Target, dynein light chain roadblock-type 2-like from Phlebotominae (possibly a single domain of it): MGEVDQKELLLYIDECFTKILEKNDVLQVIAMDENYDPVRSTMHDRQINLDYTGLFGSLLMKARRAVRLMDANDTLLEIRVRTNKHETFITPDHHVTFITIQNPIDRI

Starting minibinder, 71 residues: DERLRAVLFLLEEVLPRLLRRLKRLEGDDDDKKSTITVRFVIRNGDIIFDVVEVDDDDDDDDDVTITPEVV

The site combined a helical face of the target, from Asp51 to Met70, with a strand from Leu77 to Arg82 and the flanking loops. The binder laid its first helix across that face and paired its first strand with the target's. Below, residues numbered under 50 belong to the binder and higher numbers to the target. All structures and changes in binding came from computation, and none was measured.

## Mutant 1

The binder received two substitutions, Leu11 to Met in the first helix and Gly45 to Glu in the second strand. Neither original residue had a persistent target contact. The pair was predicted to diminish binding. Met11 stayed clear of the target, while Glu45 met target Met70. A carboxylate is a poor partner for methionine, and glycine's flexibility may have been missed, but this mutant alone could not separate the substitutions.

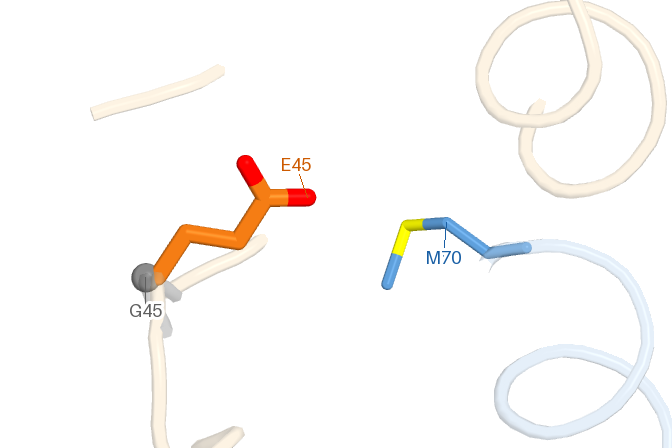
Gly45 to Glu beside target Met70, with the old side chain gray, the new one orange and target residues blue, as in all close-ups. Only one of the repeated predictions is pictured each time, with dashes for its possible hydrogen bonds; the text counts only contacts that most of the models share.

## Mutant 2

Arg39 to Glu reversed a charge in the first strand. The arginine had shared backbone hydrogen bonding with target Arg80 and lain against it, despite their like charges. The substitution was predicted to be harmful. Glu39 kept the pairing and formed a salt bridge with Arg80, so the contacts offered no clear explanation. Exposed salt bridges often gain little, because both partners must shed water.

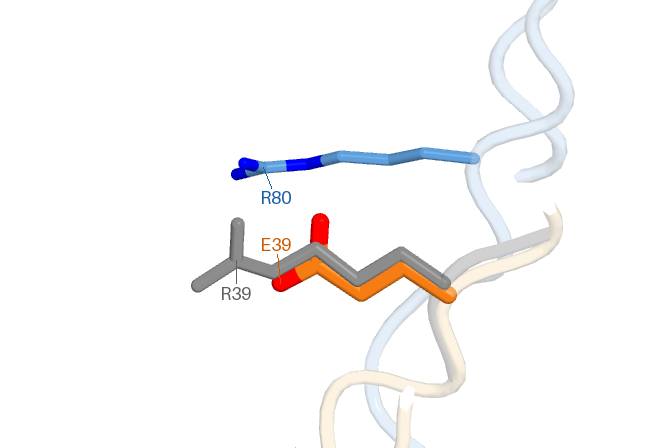
Arg39 to Glu, with target Arg80.

## Mutant 3

Arg21 to Asn and Leu22 to Pro altered neighboring helix positions. Both original residues had rested on target Leu55, and Leu22 also on Thr83. Binding was predicted to diminish sharply, and the mutant could not be placed reliably on the target. Proline lacks the amide hydrogen a helix needs and asparagine also favors helices poorly, so the helix may have been disrupted.

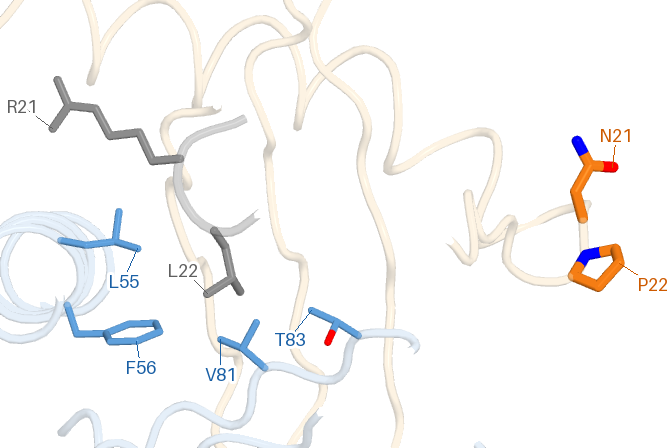
Arg21 to Asn and Leu22 to Pro, superimposed on the earlier pose, with target Leu55, Phe56, Val81 and Thr83.

## Mutant 4

Asn44 to Val changed the loop after the first strand, where asparagine had hydrogen-bonded to target Asp74 through both side chain and backbone. The prediction was for diminished binding. Valine still touched Asp74 but lost the hydrogen bonding, and binder Phe40 parted from target Leu59. A branched, nonpolar residue probably suited neither the turn nor its acidic partner.

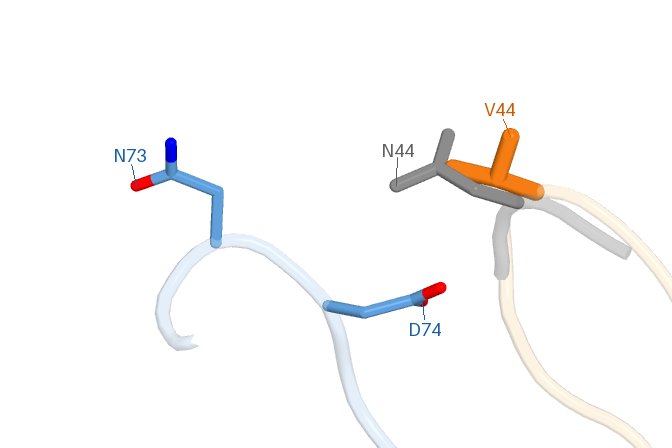
Asn44 to Val, with target Asn73 and Asp74.

## Mutant 5

Arg3 to Met was combined with Val41 to Leu. Arg3, early in the helix, had touched target Met70. Val41 had paired its backbone with Leu77 and Glu78 and nestled against those residues and Arg80. Together the substitutions were predicted to be harmful. Met3 still reached Met70 and Leu41 kept the backbone pairing, but the close fit against Leu77 was lost, as was that of binder Arg39 against Arg80. Leucine may have suited the strand less well than valine, although Met3 could also have contributed.

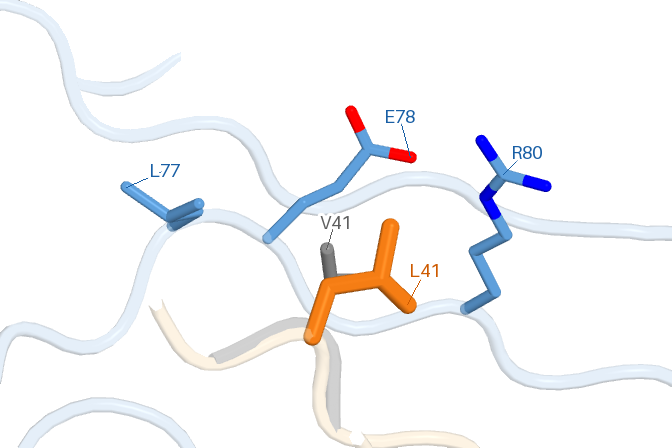
Val41 to Leu, with target Leu77, Glu78 and Arg80.

## Mutant 6

Arg17 to Asp replaced a helix residue whose positive charge had sat near target Lys62. It was predicted to be harmless, with no clear gain, and was not retained. The short aspartate only grazed Lys62, suggesting that the original repulsion was minor and the new attraction weak.

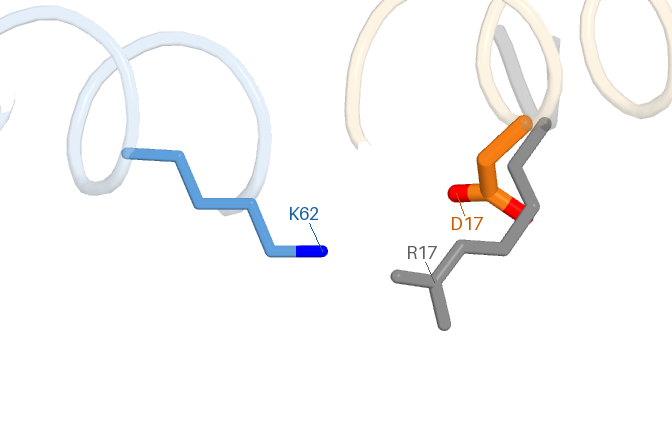
Arg17 to Asp, with target Lys62.

## Mutant 7

Two helix leucines were exchanged, Leu10 to Ala and Leu18 to Tyr. Leu10 had covered target Ala66, and Leu18 had sat among Leu55, Leu59 and Val81. This combination was predicted to diminish binding. Ala10 still touched Ala66, while Tyr18 kept Leu55 and Leu59 but traded Val81 for Ser58. Binder Ala6 and Phe9 lost contacts as Val7 gained one with Met70. Shrinking one side chain and enlarging another may have shifted the helix.

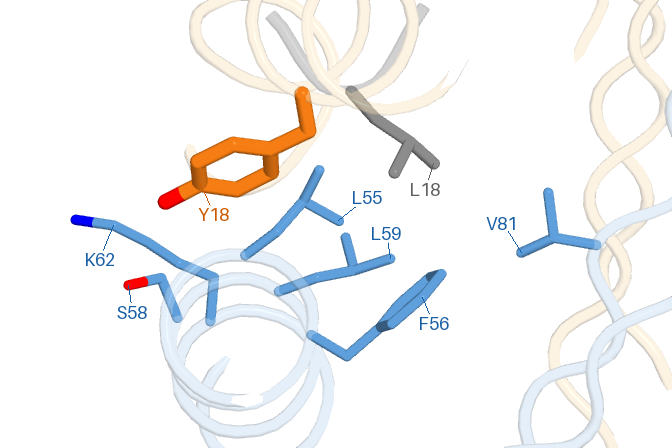
Leu18 to Tyr, with target residues including Leu55, Ser58, Leu59 and Val81.

## Mutant 8

Leu10 to Phe placed an aromatic ring where leucine had met target Ala66. On its own, this substitution was predicted to be harmful. The ring lay against Lys62 instead, and binder Arg3, Ala6 and Phe9 lost their contacts with Met70, Ala66 and Lys62, respectively. The space over Ala66 apparently fitted leucine better than a broad, rigid ring.

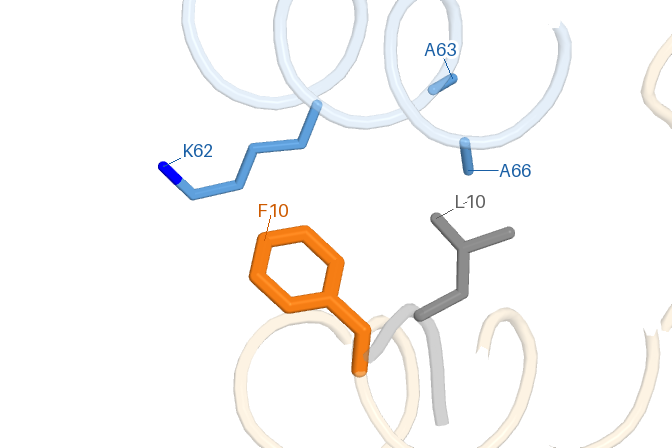
Leu10 to Phe, with target Lys62, Ala63 and Ala66.

## Mutant 9

Phe9 to Tyr in the helix accompanied Ile47 to Lys in the second strand. Phe9 had leaned on target Lys62, and Ile47 on Met70. Diminished binding was predicted. Neither new residue held a lasting target contact, and binder Ala6 and Phe40 came away from Ala66 and Leu59. Both substitutions added polarity, which may have drawn the side chains toward solvent, but their separate effects were unknown.

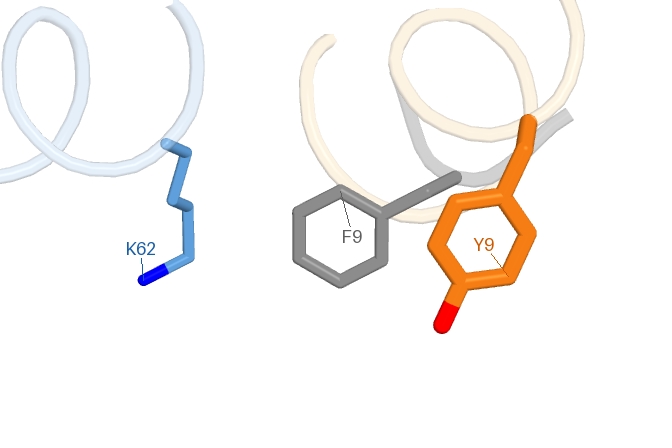
Phe9 to Tyr, with target Lys62.

## Mutant 10

Ile36 to Val and Arg43 to Lys lay at opposite ends of the first strand. Ile36 had touched target Thr83, and the backbone of Arg43 had hydrogen-bonded to Asp74 and Thr75. The pair was predicted to be harmless but no improvement, and the working design stayed unchanged. All of those contacts survived, probably because valine preserved the branched shape and the bonds at position 43 needed only the backbone.

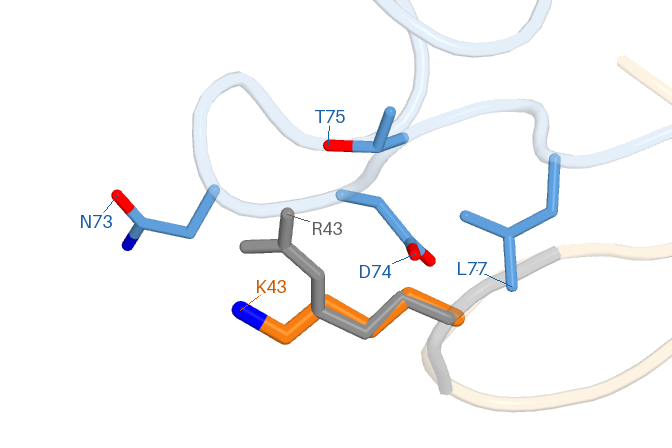
Arg43 to Lys, with target Asn73, Asp74, Thr75 and Leu77.

## Mutant 11

Arg39 to Glu returned, now with Phe40 to Ile. Arg39 had faced target Arg80, while Phe40 had filled a hydrophobic pocket formed by Leu59, Ala63, Leu76 and Ile79. The mutant was predicted to diminish binding. Glu39 again made its salt bridge, and Ile40 reached only Leu76. The pocket was probably underfilled, but Glu39 had already been unfavorable alone, so the loss could not be assigned to Ile40.

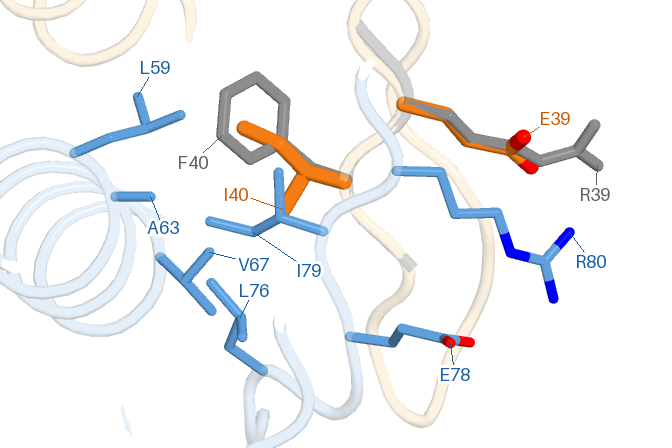
Arg39 to Glu and Phe40 to Ile, with target residues including Leu59, Ala63, Leu76, Ile79 and Arg80.

## Mutant 12

Glu26 to Thr shortened a residue at the end of the helix. The glutamate had hydrogen-bonded to target Thr83 and His86 and, through backbone, to Lys85. The change was predicted to be harmful. Threonine retained only a contact with His86, and was probably too short to sustain the polar network with this loop.

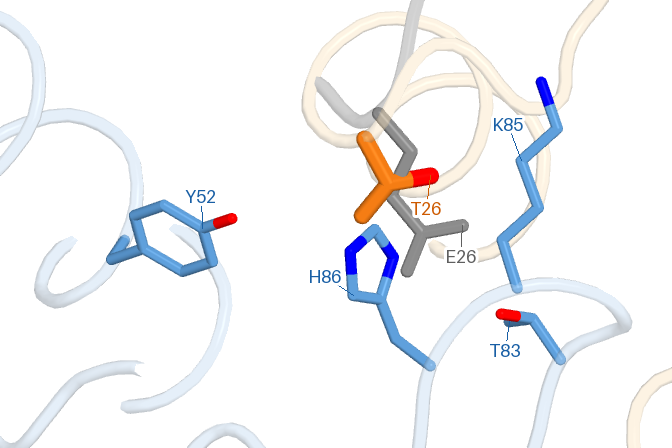
Glu26 to Thr, with target Tyr52, Thr83, Lys85 and His86.

## Mutant 13

Ile47 to Leu exchanged isomers at a position touching target Met70. Binding was predicted to be essentially unchanged, and the substitution was not carried forward. Leucine kept the Met70 contact, though binder Leu25 lost touch with Asp51. Nonpolar character seemed to matter more here than exact branching.

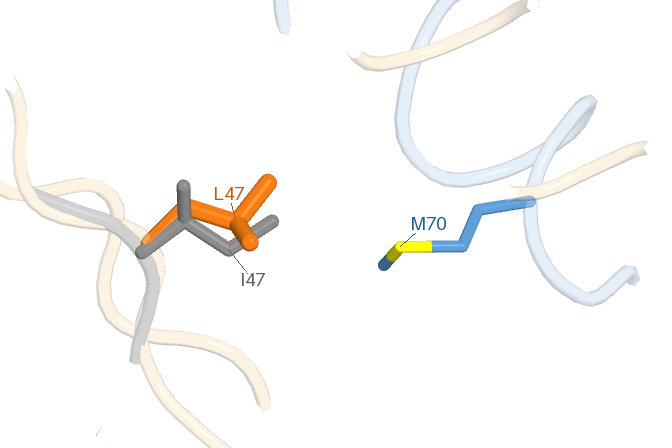
Ile47 to Leu, with target Met70.

## Mutant 14

Leu11 to Met was tested alone, at a helix position that had no consistent target contact. It was predicted to boost binding, and the mutant became the working design. Met11 did not engage the target either, so the contacts left the gain unexplained; an effect within the binder was possible. The result implicated Gly45 to Glu in the loss predicted for mutant 1.

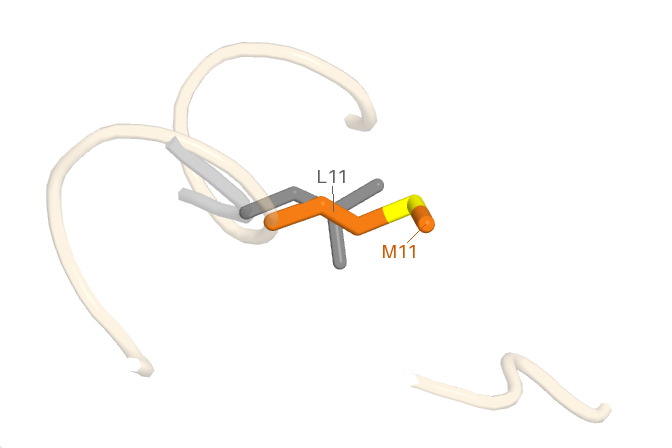
Leu11 to Met, with no target residue near enough to be drawn.

## Mutant 15

Arg39 to Glu was introduced into the design carrying Met11, again replacing the arginine that lay against target Arg80. This time it was predicted to be strongly harmful. The backbone pairing held and the salt bridge formed once more, so the loss again lacked an evident cause. Charge complementarity was a poor guide at this position.

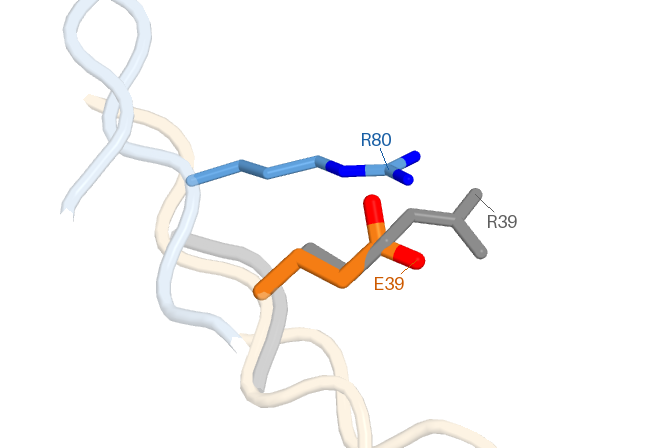
Arg39 to Glu in the Met11 design, with target Arg80.

## Mutant 16

Thr37 to Ala and Arg39 to Trp both fell in the first strand, at residues whose backbones had paired with target Arg82 and Arg80, respectively. They were predicted to diminish binding greatly. The pairing persisted and Trp39 lay against both arginines, but binder Val41 lost contact with Arg80. Alanine favors strands less than threonine does, and the bulky indole may have crowded its neighbors; either could have contributed.

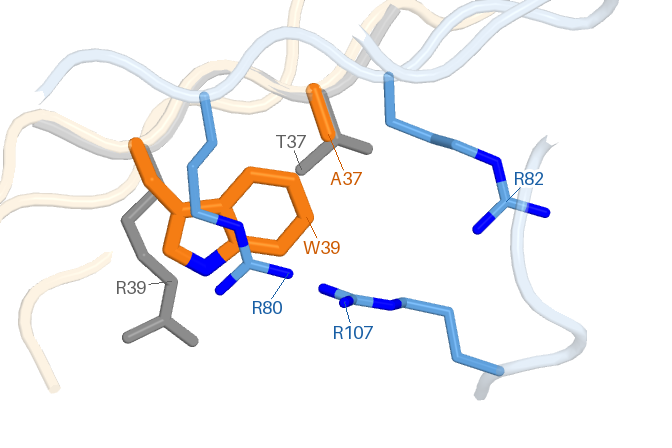
Thr37 to Ala and Arg39 to Trp, with target Arg80, Arg82 and Arg107.

## Mutant 17

Arg3 to Met was paired with Val38 to Thr. Arg3 had contacted target Met70, and Val38 in the first strand had rested on Val81. A large harmful effect was predicted. Met3 stayed on Met70, but Thr38 lost Val81, and binder Ala6, Val41 and Ile42 each lost a contact. A hydroxyl was plausibly unwelcome against the nonpolar Val81, although Met3, never tested alone, could not be excluded.

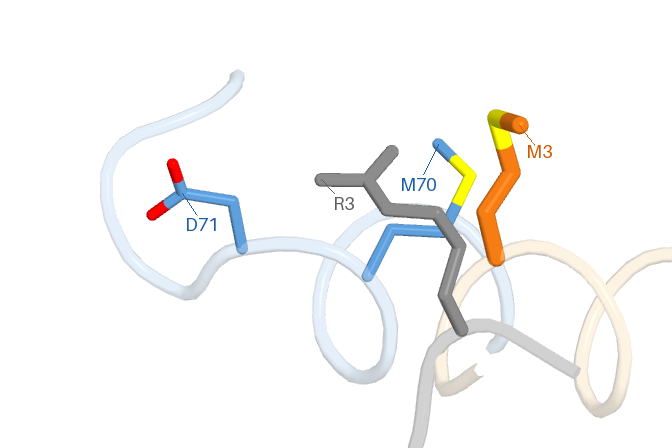
Arg3 to Met, with target Met70 and Asp71.

## Mutant 18

Asp28 to Ile, in the loop after the helix, was combined with Ile42 to Ser at the end of the first strand. Asp28 had formed a salt bridge with target Lys85, and Ile42 had touched Val67 and Asp74. The pair was predicted to be helpful and was kept. Ile28 lay against Lys85, while Ser42 remained on Val67 and hydrogen-bonded to Asp74. Binder Arg3 gained a hydrogen bond to the Met70 backbone, and Leu4 and Val7 met Met70 and Ala66, although a few other contacts lapsed. The small serine may have satisfied Asp74 and let the helix settle, but neither substitution was isolated.

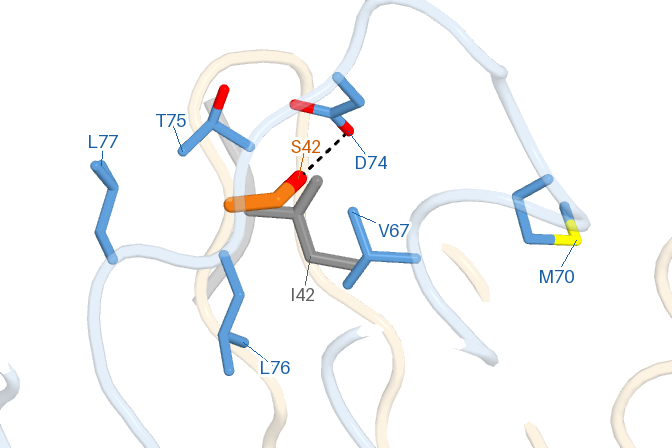
Ile42 to Ser, with target residues including Val67, Met70, Asp74 and Leu76.

## Final design and target preferences

Mutant 18 was the best design overall, carrying Leu11 to Met, Asp28 to Ile and Ile42 to Ser. Its interface was modelled with confidence, and it was predicted to bind far better than the starting design.

Final sequence: DERLRAVLFLMEEVLPRLLRRLKRLEGIDDDKKSTITVRFVSRNGDIIFDVVEVDDDDDDDDDVTITPEVV

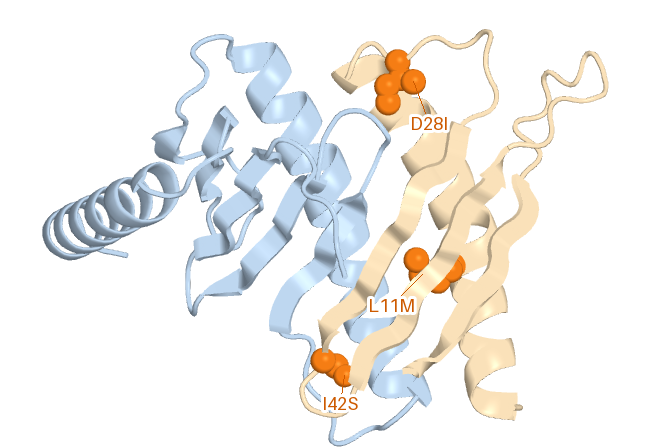
The final complex, with the target pale blue, the binder pale orange and side chains differing from the start as orange spheres.

The predictions favored an unbroken helix presenting aliphatic side chains to the target's helical face: Leu10 over Ala66, Leu18 and Leu22 around Leu55, and Leu4 and Val7 near Met70. Isoleucine or leucine at position 47 also suited Met70. The first strand paired with target Leu77 to Arg82, and the best design kept Val38 against Val81, Phe40 in the hydrophobic pocket and Val41 across the target strand, although none of these was varied alone. Arginine was preferred to glutamate at position 39, despite facing Arg80.

At the edges, the predictions favored hydrogen-bonding side chains, with Glu26 reaching target Thr83 and His86 and Asn44 engaging Asp74. Met11 helped without touching the target, and Ile28 and Ser42 helped as a pair. Positions 17, 36 and 43 tolerated the substitutions tried. The predictions argued against a ring at position 10, shortening Glu26 and a nonpolar residue at 44. With less certainty, they also disfavored proline within the helix, glutamate at 45 and added polarity opposite Val81 or Met70.